The target was a putative gamma-glutamylcyclotransferase from Sinimarinibacterium flocculans.

Target sequence: MSGVTLFVYGSLLAPSVLHSLLDRAPAPLPAQLPGYRCSALRGQRFPGIVPSAGAQTPGALIEVSRRELQWLDAWEDDFFERRRMRVLADRAGERPVQAYVLAPCYRHLLAARGWCVDDFARRHAPACAEAVRRWRRDRDPGLRHTTAQSPPPPR

Starting minibinder sequence: MDEEKYLKEFLEKFRKAFREVLKKEGREGLINNEEWREYAKREAKAIFESAKKYLEKMGITDEEAQRKALKRRREDHAEGFKVKLRNALKALE

Structure prediction before any mutation:
Amino acid sequence: MSGVTLFVYGSLLAPSVLHSLLDRAPAPLPAQLPGYRCSALRGQRFPGIVPSAGAQTPGALIEVSRRELQWLDAWEDDFFERRRMRVLADRAGERPVQAYVLAPCYRHLLAARGWCVDDFARRHAPACAEAVRRWRRDRDPGLRHTTAQSPPPPR
Amino acid sequence: MDEEKYLKEFLEKFRKAFREVLKKEGREGLINNEEWREYAKREAKAIFESAKKYLEKMGITDEEAQRKALKRRREDHAEGFKVKLRNALKALE
Repeated sequence: MSGVTLFVYGSLLAPSVLHSLLDRAPAPLPAQLPGYRCSALRGQRFPGIVPSAGAQTPGALIEVSRRELQWLDAWEDDFFERRRMRVLADRAGERPVQAYVLAPCYRHLLAARGWCVDDFARRHAPACAEAVRRWRRDRDPGLRHTTAQSPPPPR
Repeated sequence: MDEEKYLKEFLEKFRKAFREVLKKEGREGLINNEEWREYAKREAKAIFESAKKYLEKMGITDEEAQRKALKRRREDHAEGFKVKLRNALKALE
């Protein structure tokens, strides 16, 4: 199995941004992520999700290949971790997926305000898609799979 | 950009965060421990490399804009490092 089901929210819901990252427009399947709250991040145009009992984050499922996931991993900010979780899909019930979640050590970046996809699409998505295209121009995600890993702490 | 200057600023910020957390957690004995000092230094270097990648991703080439972005990322990530460090100290217990 070479690919994954990804739960997308936030800026990845903008079709132009996603197309710029993957060179295609994956067909989205609407879904809800229970137990996570989506909020704006201070200083960023994109939101983050964190665990929050009783919350729900609306989004969508897309199917991505391993190569496409490499592009997404290379693009995503280091504030995020890609984690396995379960979502409610409209017709399939609960199913396992992966999503980019705000790492707990960066929870201090969460704003109290929500984040609006329509506002993002209107104000920021075109510039974001252009930034993605510019960033991709000289890259191969297979060659750039090394990230600066946090060193393990001493014992 | 002047990488050596900015790297020094990241190193200094993380060293200060390191000392602050150790004092606050009652672990002053580790302030001069070479292994723990290297942990803080390596974390600062990793975050600086990530910050450079962020500037590239966002197409930030203006020097003043780079300075402002690096300052914000340095501050945000230093706060994240404090959380990681507190967790690591608790694991010693």

Nothing was measured experimentally; all structures and effects on binding were computational predictions.

Round 1 made the replacement E79Q in binder helix 4, where Glu79 rested against the target's His108. Computed binding went up, and the variant became the template, the design on which further replacements were made. Gln79 kept the His108 contact, so a neutral amide may have suited this spot better than a carboxylate of similar size.

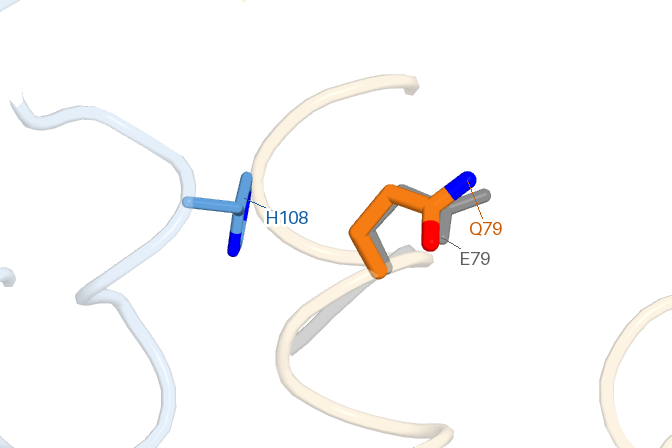
E79Q beside target His108, with the old side chain in gray, the new one in orange and the target in blue. Throughout, dashed lines are the polar contacts of just the one model drawn; a bond that most other predictions lack is treated as absent in the text.

Round 2 tried E56D+V83L. Glu56, in helix 3, formed a salt bridge with target Arg139, and Val83, in helix 4, lay against target Cys105. Predicted affinity was lower than the template's, and the pair was dropped. Asp56 and Leu83 kept the same partners, so the contacts neither explained the loss nor showed which replacement caused it.

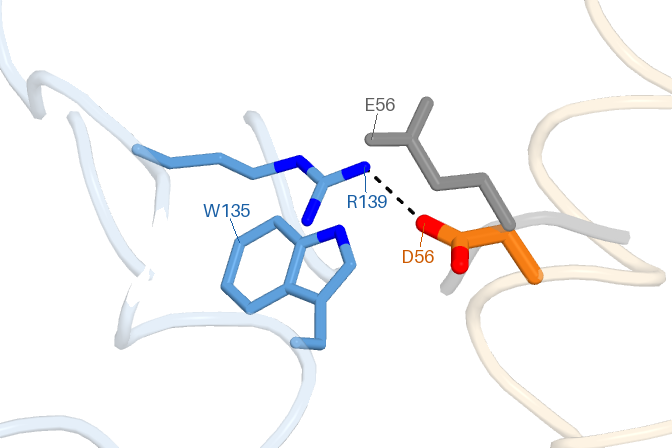
E56D with target Trp135 and Arg139.

In round 3, G80A+V83L changed helix 4 where Gly80 grazed the target's Cys105, Tyr106 and His108 and Val83 met Cys105. The variant underperformed the template in silico by a wide margin. It could not be placed reliably on the target. Leu83 had been compatible with a defined complex in round 2, which cast suspicion on the added methyl group at position 80, although G80A was not tested alone.

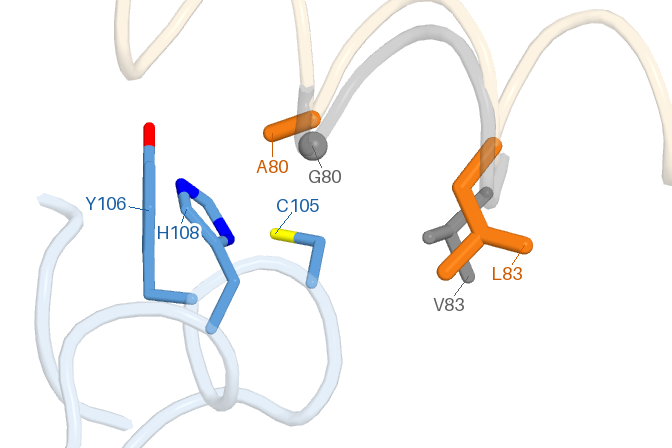
G80A+V83L with target Cys105, Tyr106 and His108.

Round 4 introduced K53P+K84Q. Lys53, in helix 3, only brushed target His145 and Thr146, while Lys84, in helix 4, leaned on target Cys105 and hydrogen-bonded to Ser150. The pair was predicted to diminish binding greatly, and no dependable binding mode emerged. Proline lacks the backbone NH that a helix needs, and glutamine lacks the charge and reach of lysine, so either could have been responsible.

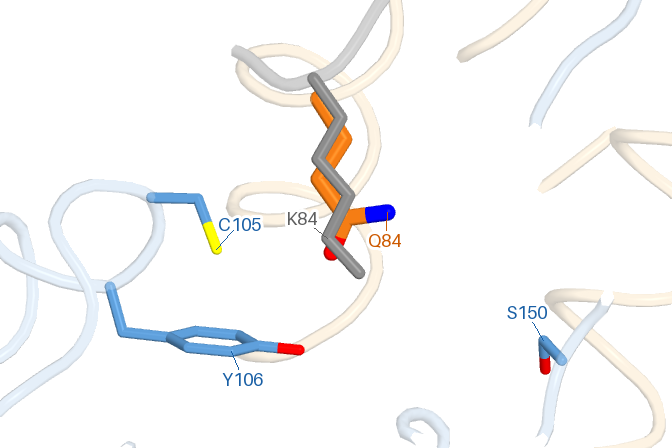
K84Q with target Cys105, Tyr106 and Ser150.

W36M+G80F followed in round 5. Trp36, in helix 3, lay against Pro153 and Pro154 in the target's proline-rich tail, and Gly80 sat close to the target loop bearing Cys105 and Tyr106. Computed binding went down sharply, leaving the arrangement of the complex uncertain. A phenyl ring may not have fitted where glycine had been, and methionine may have offered the prolines a poorer surface than the flat indole.

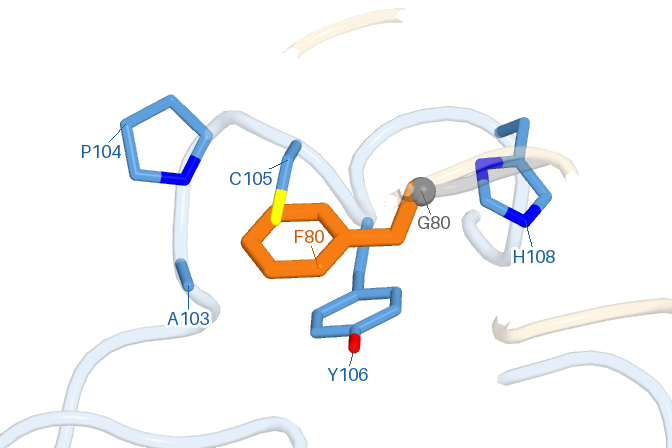
G80F, overlaid on the template's pose, with target Ala103, Pro104, Cys105, Tyr106 and His108.

Round 6 tested Q79M+V83D at the helix 4 residues touching target His108 and Cys105, respectively. Predicted affinity was far lower, and there was no trustworthy complex from which to read new contacts. Possible causes included the loss of the polar amide at position 79 and the arrival at position 83 of aspartate, which favors helices poorly and holds its charge near the backbone.

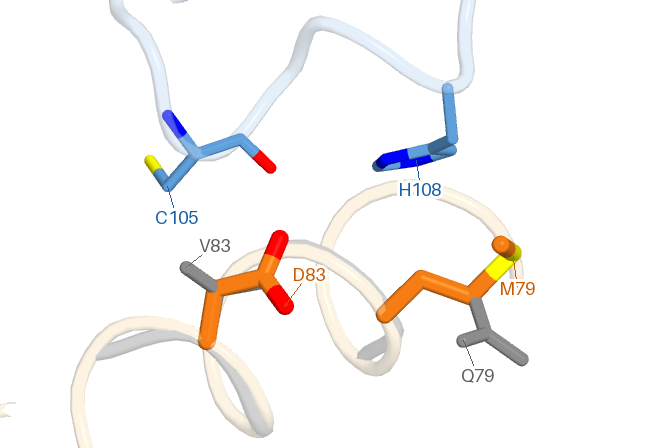
Q79M+V83D, overlaid on the template's pose, with target Cys105 and His108.

Round 7 made the single replacement R72Q in helix 4, where Arg72 touched Gly43 in a target loop. This was predicted to diminish binding severely, and the binder no longer had a well-defined position. The modest Gly43 contact hardly explained so large an effect. Arginine's charge or length may have mattered in some less direct way.

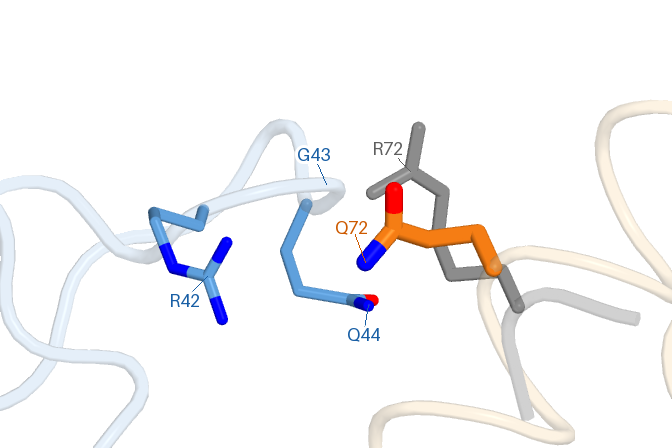
R72Q with target Arg42, Gly43 and Gln44.

Round 8 brought A46R+I47L to helix 3. Ala46 had no consistent partner on the target, and Ile47 lightly touched target Asp78 and Tyr106. The variant outperformed the template in silico and took its place, with E79Q carried along.

Arg46 formed a salt bridge with target Asp78 and lay along Ala148, Gln149 and Ser150, whereas Leu47 stayed as peripheral as isoleucine had been. Nearby, binder Ser50 settled against Asp78, and binder His77 moved its hydrogen bond from Asp78 to Tyr106. The binder's Arg73 gave up its salt bridge to Asp78, and its Arg72 left target Gly43. A long, positive side chain linking the target's acidic loop to its tail was a plausible source of the gain, but the two replacements were not separated.

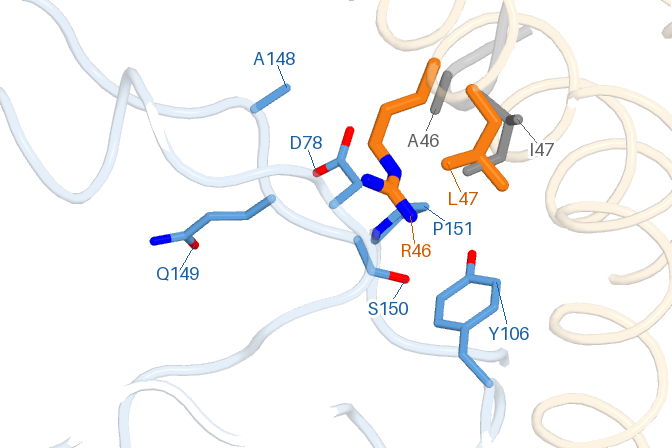
A46R+I47L with target Asp78, Tyr106 and Ala148 through Pro151.

In round 9, D76G altered a helix 4 residue that nestled against target Phe79 and Leu109 and shared a backbone hydrogen bond with His108. Computed binding fell far below that of the new template, and no reliable bound structure was obtained. Glycine probably both removed the side-chain packing and loosened the helix that positioned the hydrogen bond.

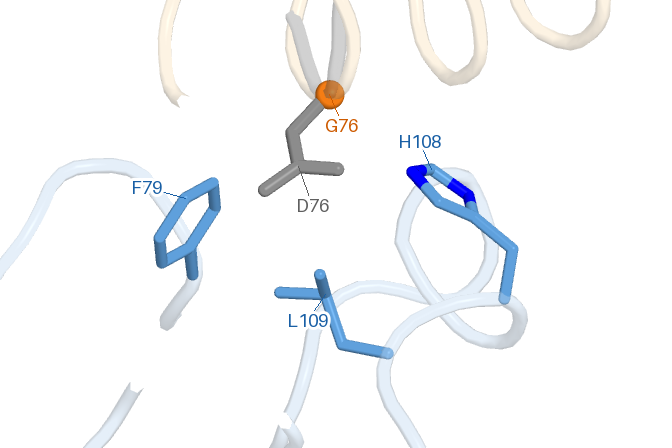
D76G, overlaid on the template's pose, with target Phe79, His108 and Leu109.

Round 10 applied V83E to the valine that lay against target Cys105. Predicted affinity was essentially unchanged, and the template was kept. Glu83 still touched Cys105, and binder Lys53 gained a hydrogen bond to the backbone of target Ala74. Position 83 thus appeared to tolerate a negative charge, making charge alone an unlikely explanation for round 6.

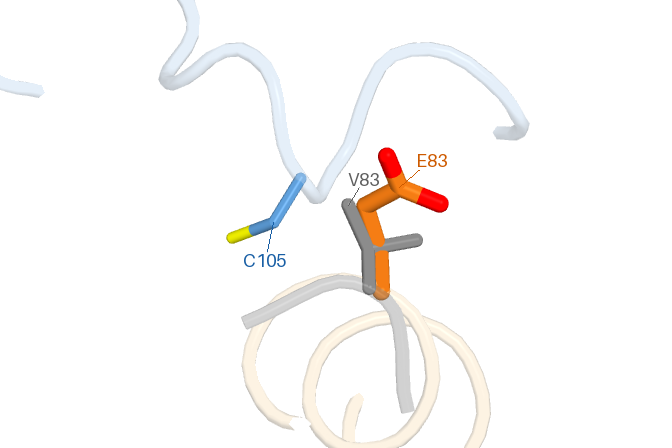
V83E with target Cys105.

Round 11 examined S50N+R73Y. Ser50, in helix 3, sat against target Asp78 and hydrogen-bonded to it, while Arg73, in helix 4, formed a salt bridge with target Asp77 and touched Phe79. In silico, the pair underperformed heavily. Asn50 lay against target Thr147 instead, and Tyr73 offered Asp77 only a hydrogen bond. Binder Asp76 lost Phe79, and binder Tyr54 picked up target Gln44. A weaker hold on the acidic loop was the likely cause, with the share of each replacement unknown.

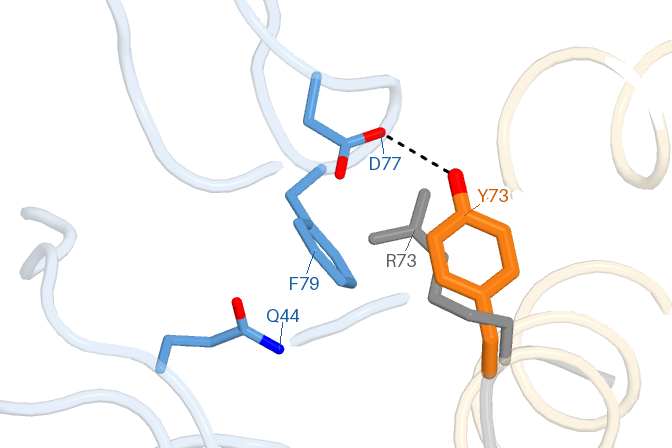
R73Y with target Gln44, Asp77 and Phe79.

Round 12 placed G29E in helix 2, where Gly29 made no lasting contact with the target. Computed binding held about level, and the replacement was not adopted. Glu29 also stayed clear of the target, which probably explained the indifference, although binder Lys53 reached the backbone of target Ala74 and binder Arg72 returned to target Gly43.

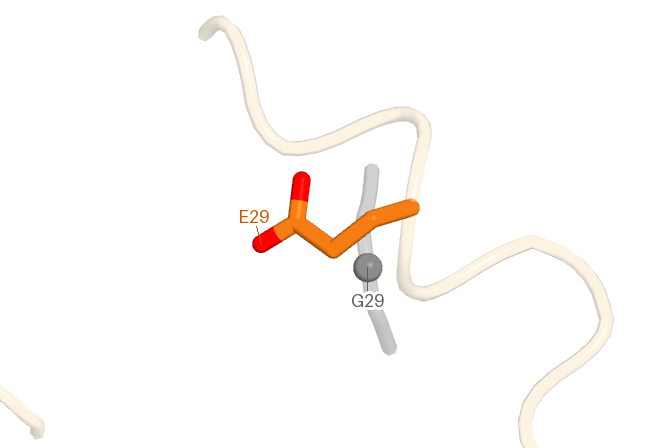
G29E, with no target residue near enough to be drawn.

In round 13, K84R exchanged the lysine that contacted target Cys105 and Ser150 for another positive residue. Predicted affinity was much lower, and the binder's placement became uncertain. Charge alone was apparently not enough here. The broad guanidinium group may have fitted poorly in a space that accommodated the slimmer lysine.

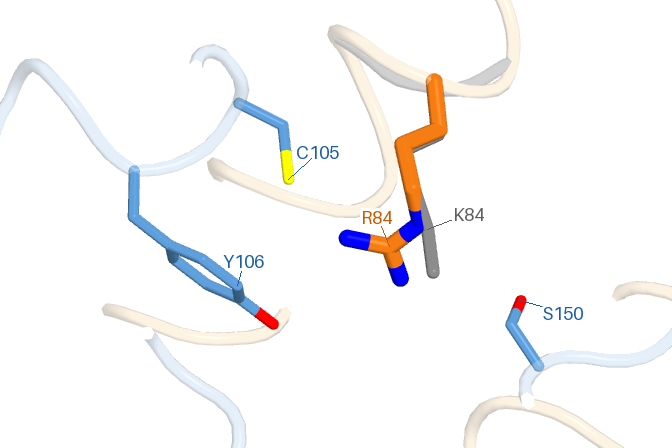
K84R, overlaid on the template's pose, with target Cys105, Tyr106 and Ser150.

Round 14 tried E56D+K84H, changing the glutamate paired with target Arg139 and the lysine spanning target Cys105 and Ser150. The combination was predicted to diminish binding strongly. Asp56 kept its salt bridge, but His84 lost Ser150 and merely skimmed target Cys105 and His108. The binder's Ser50 moved from target Asp78 to Tyr106, its Lys53 took over target Asp77 from Arg73, and its Tyr54 met target Gln44. Losing Lys84 was the likelier cause given round 13, though Asp56 could also have contributed.

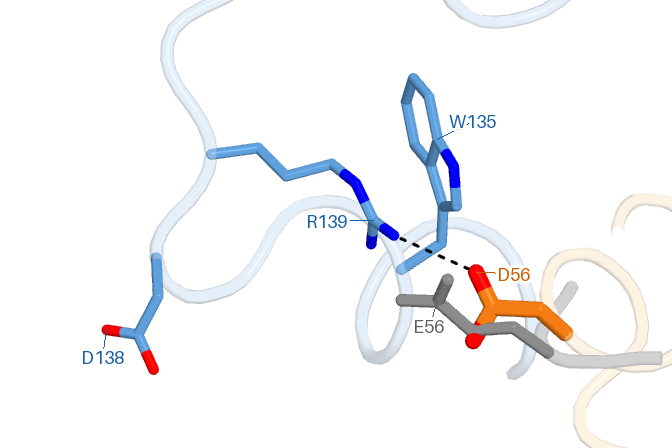
E56D with target Trp135, Asp138 and Arg139.

Y39H+R42F came in round 15. In helix 3, Tyr39 ran along the target's Pro151 through Pro154, and Arg42 touched Pro151. The variant performed on a par with the template in silico and was not carried forward. His39 kept Pro151, Pro153 and Pro154, and Phe42 kept Pro151, suggesting that other rings could cover the prolines adequately. Binder Lys53, Glu56 and Arg72 gained contacts with target Ala74, Trp135 and Gly43, respectively, without net benefit.

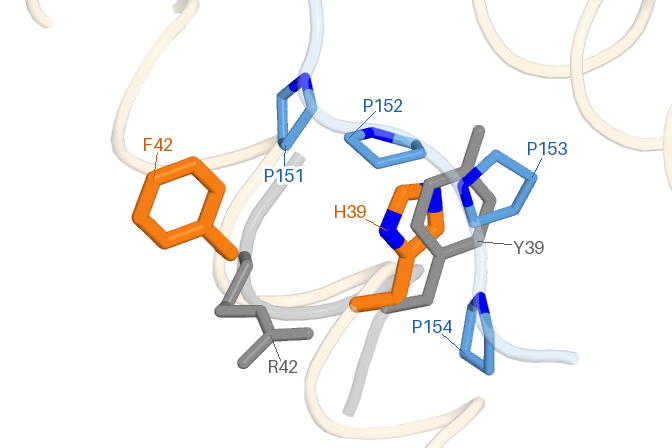
Y39H+R42F with target Pro151 through Pro154.

Round 16 made Y39D+H77A. Tyr39 covered the target's prolines, and His77, in helix 4, lay against target Phe79 and Tyr106, hydrogen-bonding to the latter. Computed binding went down steeply, and no convincing complex was found. Each replacement removed a ring from the interface, so lost packing at either site could have accounted for the result.

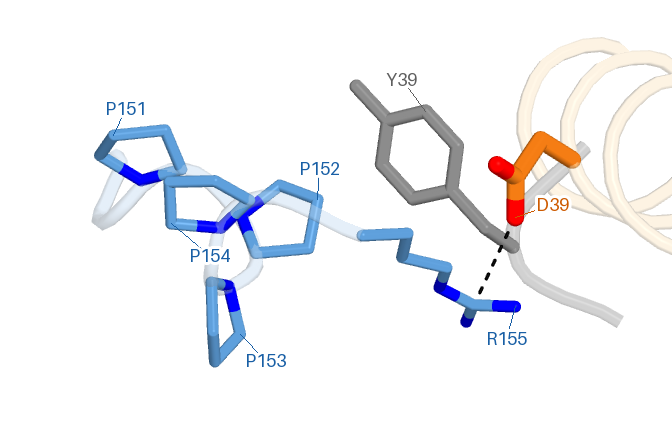
Y39D with target Pro151 through Pro154 and Arg155.

Round 17 tested E35S in helix 3, where Glu35 rested on target Pro154. There was no appreciable change in predicted affinity, so the template stayed. Ser35 still reached Pro154, implying that this contact needed neither the charge nor the length of glutamate.

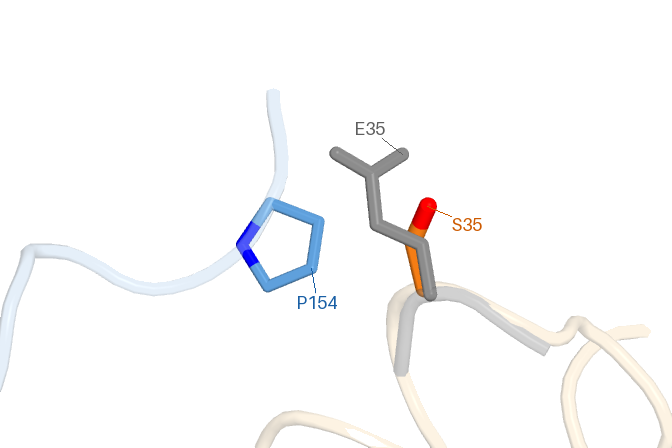
E35S with target Pro154.

Round 18 introduced Y39E+E43S. Tyr39 lay on the target's prolines, and Glu43, a helical turn away, hydrogen-bonded to target Ser150 and touched Pro151. The variant greatly underperformed the template in silico. Neither Glu39 nor Ser43 held a stable contact, and binder Glu35 and Trp36 lost the prolines too. This part of helix 3 seemed to have released the tail, consistent with a need for a ring at position 39, although the shorter side chain at position 43 may have shared the blame.

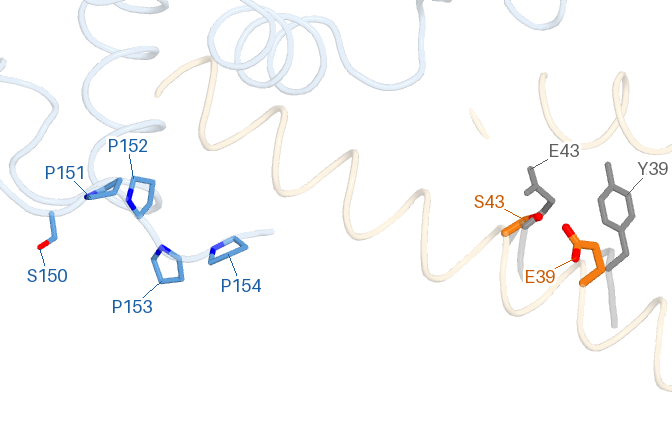
Y39E+E43S with target Ser150 and Pro151 through Pro154.

The best design overall was the template from round 8, carrying A46R+I47L+E79Q. Its predicted affinity was far higher than that of the starting design, and its interface was modelled with confidence.

Final sequence: MDEEKYLKEFLEKFRKAFREVLKKEGREGLINNEEWREYAKREAKRLFESAKKYLEKMGITDEEAQRKALKRRREDHAQGFKVKLRNALKALE

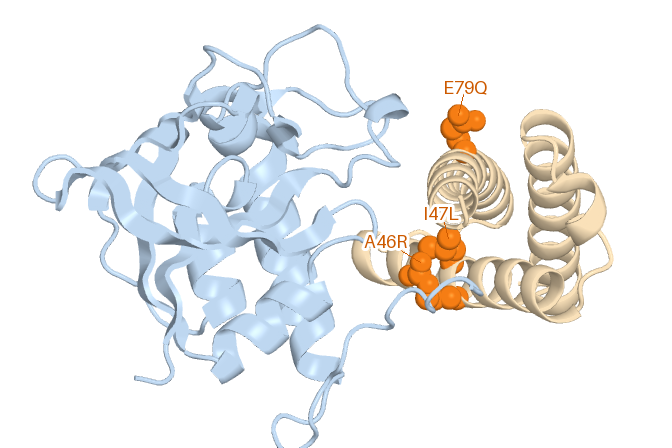
The whole final complex, with the target in pale blue, the binder in pale orange and the side chains of A46R+I47L+E79Q as orange spheres.

The predictions favored a binder whose helices 3 and 4 engaged the target's acidic loop, its Cys105 to Leu109 stretch and its proline-rich tail together. Opposite target Asp77 and Asp78, they favored positive or hydrogen-bonding side chains: Arg46 (introduced with Leu47), Ser50 and Arg73. Around target Phe79 and Cys105 to Leu109, the preferred binder residues were Asp76 and His77 for packing and hydrogen bonds, neutral Gln79, tiny Gly80 and slender, positive Lys84. Against the prolines, the models favored rings at binder positions 36 and 39, with Glu43 reaching target Ser150. Binder Glu56 paired with target Arg139, and binder Lys57, which was never varied, lay against target Trp75 and Trp135.

Binder positions 29, 35, 42 and 83 tolerated some change without predicted gain. The clearest replacements to avoid were R72Q, D76G and K84R, each of which sharply lowered computed binding on its own. Evidence from paired replacements also argued, less directly, against an acidic residue at position 39, added bulk at 80, proline within helix 3 and giving up Ser50 and Arg73 together.